# Designing a minibinder for an Alcanivorax DUF2218 domain-containing protein

Target sequence: MFTTSATILTEQGQRLITRLGRHWGHKFDVTLSETELYIPFSATSHSRLTLNEGGLTAQISAAEPERLSTLKQVLTDHLQRFAKDQTLVFPWSD

Starting binder sequence: SIKKRIKEVEKKIKKADKLFSKEFRKAYPDIPTPSPKKAFSPMIFVASQPEKNLSGLSPEQQKLIKIDRKRDALWNELLDLQEELAAQ

The two are predicted to dock like this:
Amino acid sequence: MFTTSATILTEQGQRLITRLGRHWGHKFDVTLSETELYIPFSATSHSRLTLNEGGLTAQISAAEPERLSTLKQVLTDHLQRFAKDQTLVFPWSD
Amino acid sequence: SIKKRIKEVEKKIKKADKLFSKEFRKAYPDIPTPSPKKAFSPMIFVASQPEKNLSGLSPEQQKLIKIDRKRDALWNELLDLQEELAAQ
Repeated sequence: MFTTSATILTEQGQRLITRLGRHWGHKFDVTLSETELYIPFSATSHSRLTLNEGGLTAQISAAEPERLSTLKQVLTDHLQRFAKDQTLVFPWSD
Repeated sequence: SIKKRIKEVEKKIKKADKLFSKEFRKAYPDIPTPSPKKAFSPMIFVASQPEKNLSGLSPEQQKLIKIDRKRDALWNELLDLQEELAAQ
């Protein structure tokens, strides 16, 4: 299992996880709470986005490194698209 | 009106969902057709990368990806309209 994480500094964290959860809830069996969005992309890949004081932390897990790379790109693109008037920085740990 | 636009986009989503199901059977004939809501994982990775080069896929698979990208755009438009309505 390959994993990576990024802590994104933003004031829009709650709006971003709500919008992303509604966007992908039609494709995946997502779980959304006040502080967390869980996205099961497949049996072997998922993401968890957790709110914190400075913004949100995105974690991605996948069984293959190529899948992990793809999911980083997909998640980055979607979150940036949903952000209002802010360029997000995604410091992926891997 | 925003409500009228929402209804128009919802109709387009229903049409795109039917088209996705039809074209999925053509692109992946050996795999059971998933519901429009729970797409098969490898297909989702390809379909979620609109800037990616599609040349390694069959013509049917390329068509499916384009349909899925249109579905995603319609859902995004619907969510924008719902946010706009809630702000009134």

Every structure and every effect on binding described here is a computational prediction, not a measurement.

## Helices 2 and 3 and the loop between them

What does the substitution D72R do in the binder's helix 3? The starting design has no reliable pose, so D72 has no known partners. The variant ranks about the same and is just as hard to place, which reveals little about this position. The start remains the incumbent, the design to beat.

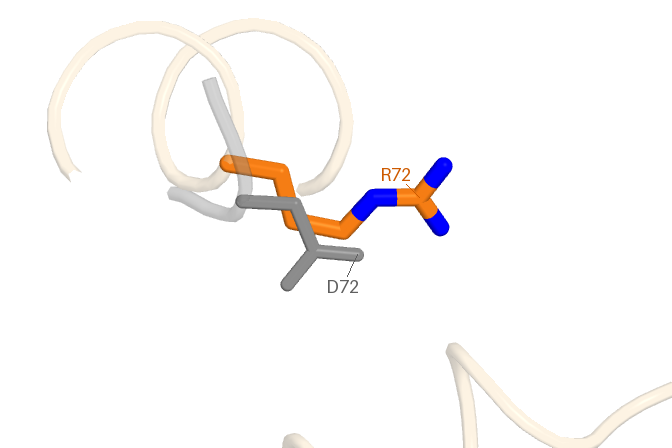
D72R, with the old binder laid onto the new pose, the old side chain gray and the new one orange; target residues, blue in these close-ups, are too distant to appear. In every panel, a dashed line is a polar contact in that particular model; the text follows the consensus of the predictions, so the two can differ.

How does S48T fare in the binder's loop, where S48 also has no known contacts? It is predicted to bind better and becomes the incumbent. A credible pose emerges, with T48 against target T70 and V74. The added methyl group probably helps cover this small nonpolar patch.

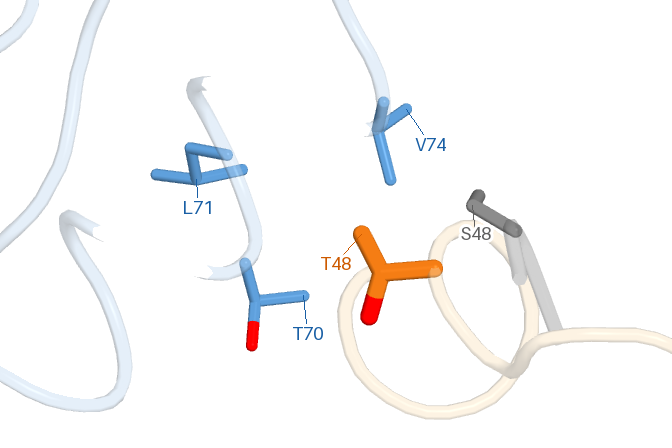
S48T with target T70, L71 and V74.

What about L79Y, which replaces a helix 3 leucine resting on target R19, R22 and H23? It ranks worse. Y79 keeps R19 and R22 but leaves H23, and the pose shifts, breaking a salt bridge from binder E83 to target K84, among other changes. The larger ring may fit poorly here.

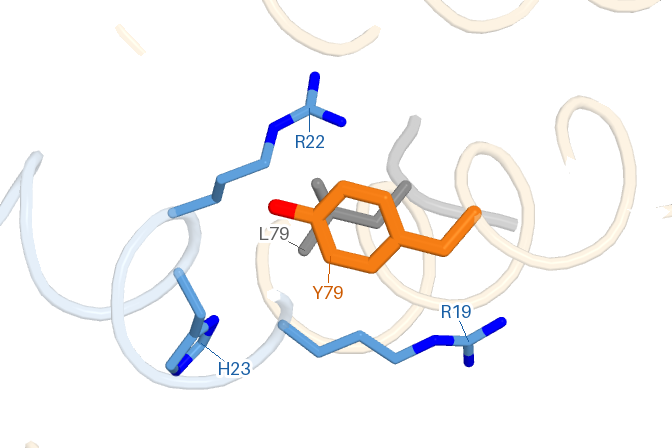
L79Y with target R19, R22 and H23.

Does K37R matter in helix 2, where the lysine has no lasting contact with the target? The prediction is essentially unchanged, and the incumbent stays. R37 only grazes target D29 and A43, apparently too lightly to count.

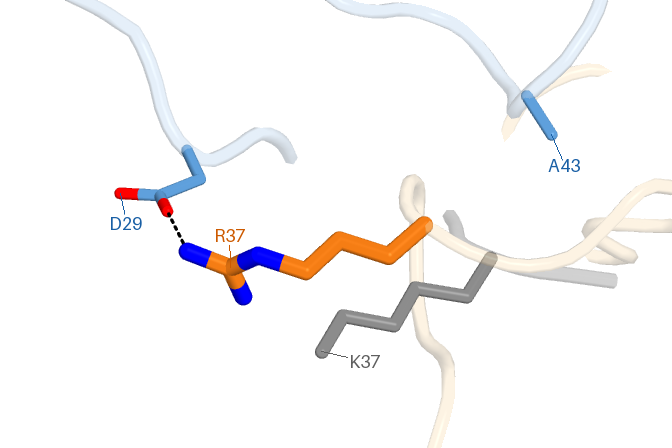
K37R with target D29 and A43.

What happens with L79D, which puts an acid where leucine meets target R19, R22 and H23? This step is expected to hurt. The complex no longer has a dependable pose. Although the charge suits the nearby arginines, aspartate is probably too short to replace leucine's packing.

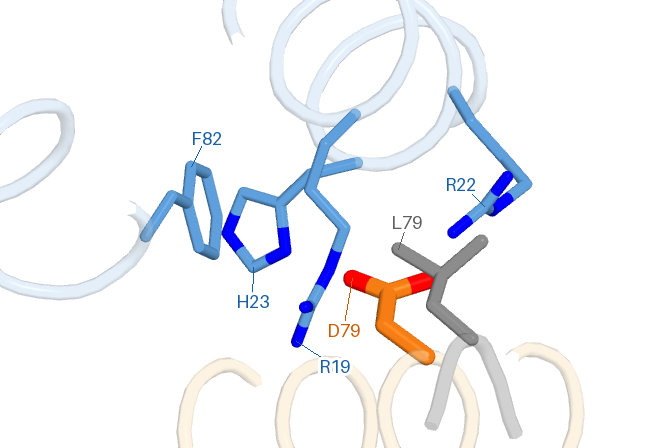
L79D with target R19, R22, H23 and F82.

How does K37R/K52E do, given that neither lysine, in helix 2 or the loop, steadily touches the target? The pair comes out behind in the prediction. R37 brushes target F28 and D29, E52 finds no partner, and a shift in pose takes binder M43 off target F28. Since K37R alone is neutral, K52E or the combination may be responsible, though the contacts do not show how.

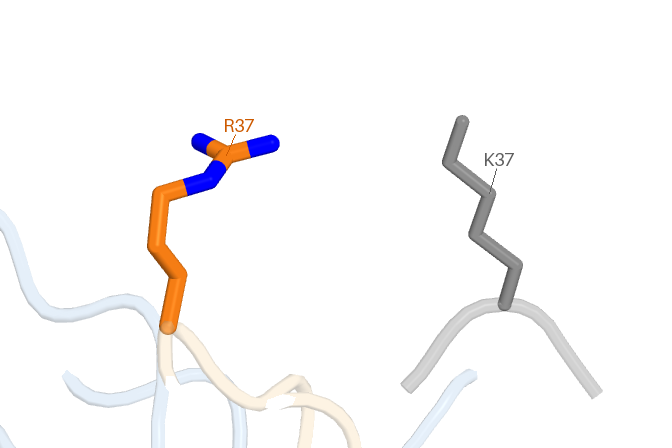
K37R from K37R/K52E, with the old binder laid onto the new pose and no target residue near enough to draw.

## The face of helix 3

What follows from D68N, at a helix 3 aspartate that forms a salt bridge with target K27? The variant is predicted to bind far worse and cannot be placed reliably. Asparagine has nearly the same shape but no charge, suggesting that the ion pair helps anchor the binder.

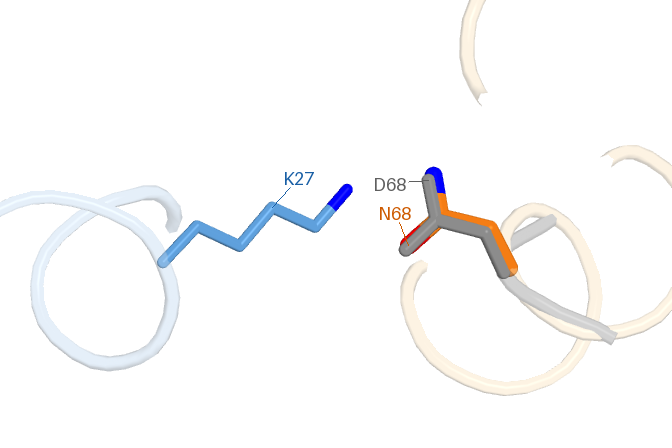
D68N near target K27, with the variant laid onto the earlier design's pose.

Where does N76D/L79Y rank? Binder N76 makes a backbone hydrogen bond to target R19, while L79 lies against R19, R22 and H23. The pair ranks level with the incumbent and is not kept. In a shifted pose, D76 retains that bond and adds a hydrogen bond to target H23, a salt bridge with R81 and contact with F82. Y79 keeps leucine's partners and bonds to the backbone of R22. Because L79Y alone ranks worse, D76 may be offsetting its cost.

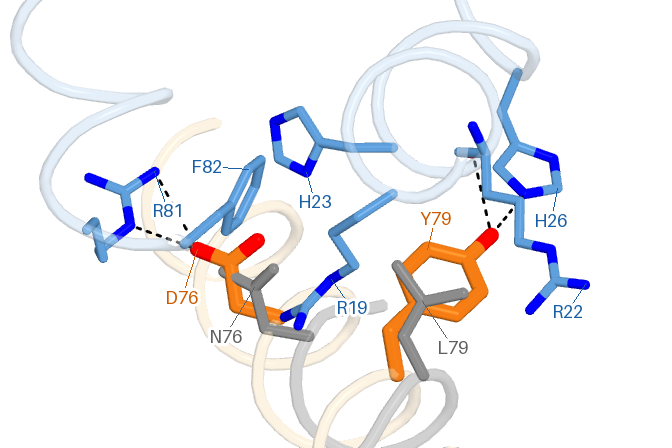
N76D/L79Y with target R19, R22, H23, H26, R81 and F82.

What is the effect of D68W/W75Y? Binder D68 pairs with target K27, and W75 both rests on target H26 and hydrogen-bonds to it. The variant ranks far worse, with no trustworthy pose. Losing the charge at 68 could be enough, so the cost of W75Y is unknown.

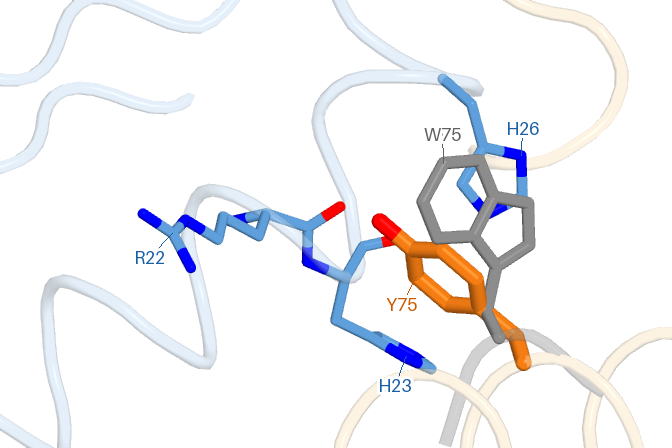
W75Y from D68W/W75Y near target R22, H23 and H26, with the variant laid onto the earlier design's pose.

How does D80R fare, replacing a helix 3 aspartate that forms a salt bridge with target R19? It is expected to be a much weaker binder. The pose becomes uncertain, plausibly because attraction turns into repulsion beside an arginine-rich helix.

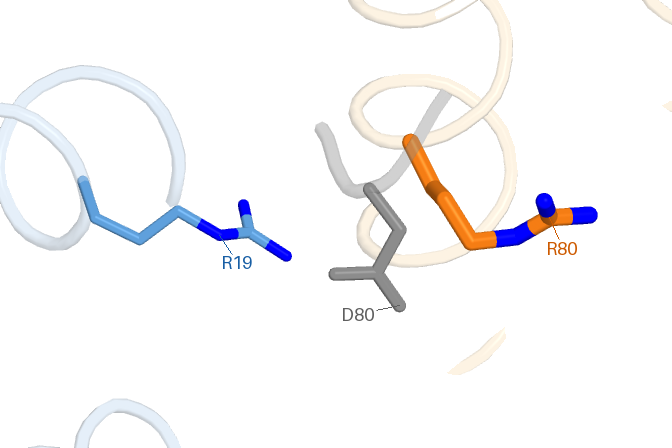
D80R with target R19.

What does A39I/L79E bring? Binder A39, in helix 2, just reaches target T44, and L79 sits on R19, R22 and H23. The prediction is about even, so neither substitution is carried forward. I39 meets target K27, while E79 lies along R19 and H23, forming a salt bridge with the former and hydrogen bonds with the latter. However, the pose shifts, and binder M43 and I44 lose target F28 and F41. The gains and losses may cancel.

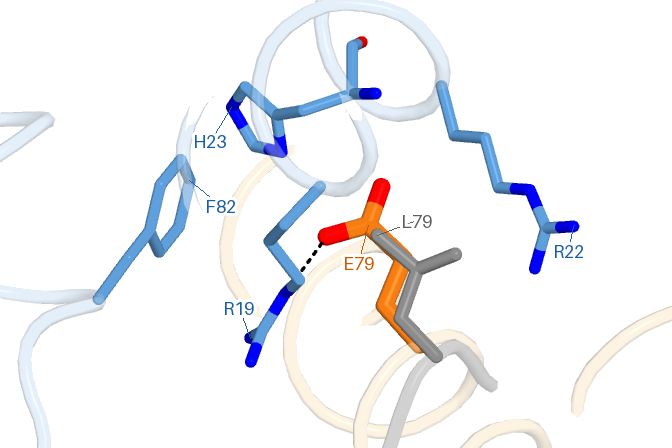
L79E from A39I/L79E with target R19, R22, H23 and F82.

What about D68E, which lengthens the acid paired with target K27? It comes out far behind in the prediction, and no reliable pose remains. Taken with D68N, this suggests that the site needs both a negative charge and aspartate's short reach.

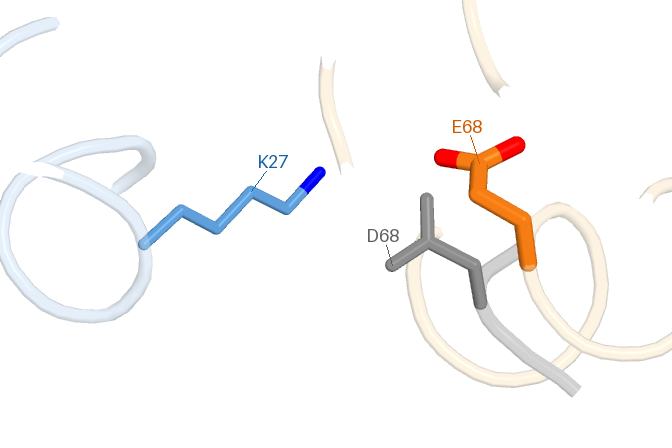
D68E with target K27.

How does N76D do alone, at the residue with a backbone hydrogen bond to target R19? It is expected to help, and it joins T48 in the incumbent. D76 keeps that bond and gains a hydrogen bond to target H23 and a salt bridge with R81. It likely succeeds by adding a complementary charge without extra bulk.

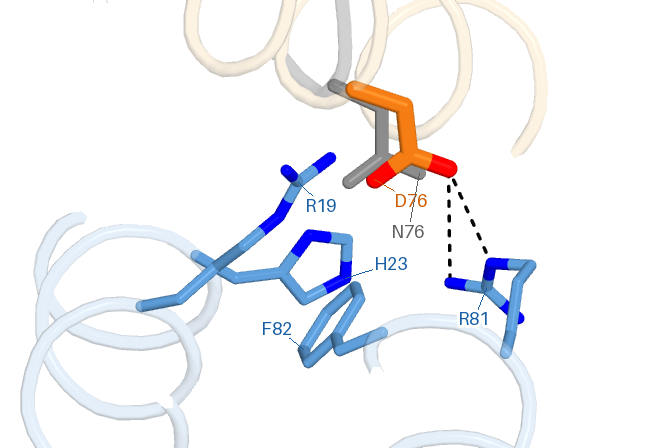
N76D with target R19, H23, R81 and F82.

## Binder positions 48, 79 and 37

What comes of T48Y/L79I? In the incumbent, T48 touches target T70 and V74, and L79 touches R19 and R22. The pair is predicted to bind better, and both substitutions are kept. Y48 lies against target V74 and H78 and hydrogen-bonds to W24 and K27, while I79 adds contact with H23. As the pose shifts, binder F40 takes over from M43 on target K27 and F28, and binder K37 bonds to the backbone of target G25. This step alone cannot divide the credit.

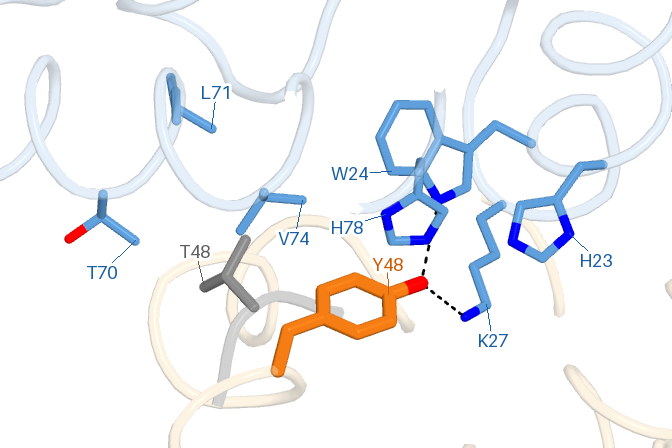
T48Y from T48Y/L79I with target H23, W24, K27, T70, L71, V74 and H78.

How does K14D/I79Y compare? Binder K14, in helix 1, has no steady partner, whereas I79 rests on target R19, R22 and H23. The variant ranks worse, and D14 likewise finds no partner. Y79 leaves H23 and hydrogen-bonds to target H26 and the backbone of R22, while binder W75 loses its own bond to H26. The tyrosine may be competing with the tryptophan.

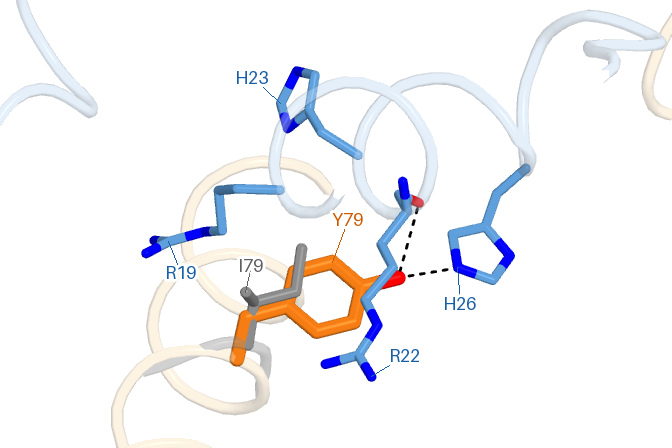
I79Y from K14D/I79Y with target R19, R22, H23 and H26.

What does I79Y do by itself, again replacing the isoleucine on target R19, R22 and H23? It is predicted to bind far worse. Once more Y79 gives up H23 and bonds to H26 as W75 loses that bond, so new hydrogen bonds do not seem to repay the disruption. The contacts do not explain why the penalty is smaller alongside K14D.

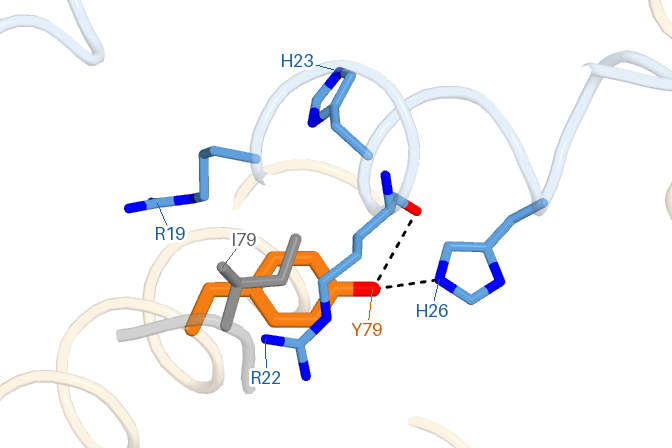
I79Y with target R19, R22, H23 and H26.

What happens with Y48T, where the tyrosine bonds to target W24 and K27 and lies against V74 and H78? This step is expected to hurt greatly. T48 keeps only V74 and adds a hydrogen bond to target R67. The pose moves, pulling binder F40 off target K27 and F28 and breaking the bond from binder K37 to target G25. With I79 still present, this isolates Y48 as a major contributor, probably because its ring packs while its hydroxyl reaches polar partners beyond threonine's range.

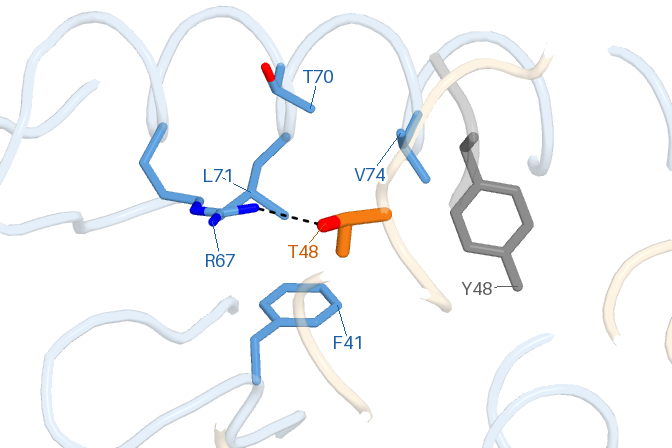
Y48T with target F41, R67, T70, L71 and V74, the old binder laid onto the new pose.

How does K37R fare in this incumbent? Binder K37 now bonds to the backbone of target G25, lies along H26, K27 and D29, and forms a salt bridge with D29. The variant is expected to be a weaker binder. R37 merely skims D29, and binder W75 loses its bond to target H26. Arginine's broader tip seems to fit poorly where lysine is engaged, a difference that would not matter while the position was idle.

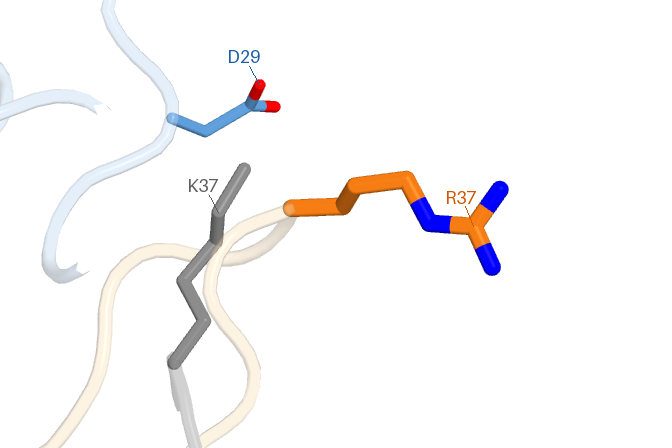
K37R with target D29, the old binder laid onto the new pose.

## The whole interface

The best design carries S48Y/N76D/L79I relative to the start. It is predicted to bind far better than the start and has a well-defined modelled interface.

Its sequence is: SIKKRIKEVEKKIKKADKLFSKEFRKAYPDIPTPSPKKAFSPMIFVAYQPEKNLSGLSPEQQKLIKIDRKRDALWDELIDLQEELAAQ

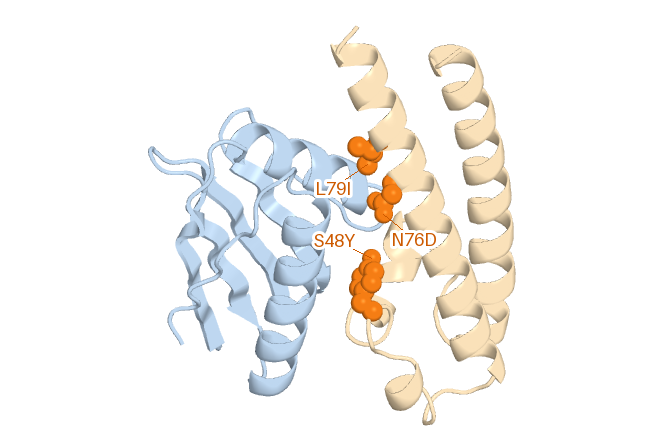
The final complex, with the target pale blue, the binder pale orange and side chains that differ from the start as orange spheres.

The predictions favor an acidic helix 3 facing the target's basic residues. Binder D68 pairs with target K27, D76 with R81, and D80 with R19. Binder D72 and E83 add salt bridges to target K27 and to R15 and R19, respectively, though their value is not established.

Packing matters too. The predictions favor tyrosine at binder position 48, spanning target W24, K27, V74 and H78, and lysine at 37, beside target G25 and D29. Position 79 suits a compact nonpolar side chain against target R19, R22 and H23, although isoleucine's advantage over leucine is never isolated. Binder W75 sits on target H26, F40 and I44 cover target F28, and F45 meets target R67, T70 and L71, but none of these binder residues is tested alone.

The predictions argue against neutralizing or lengthening D68, reversing the charge at 80, placing tyrosine or aspartate at 79, shrinking Y48, or exchanging an engaged K37 for arginine.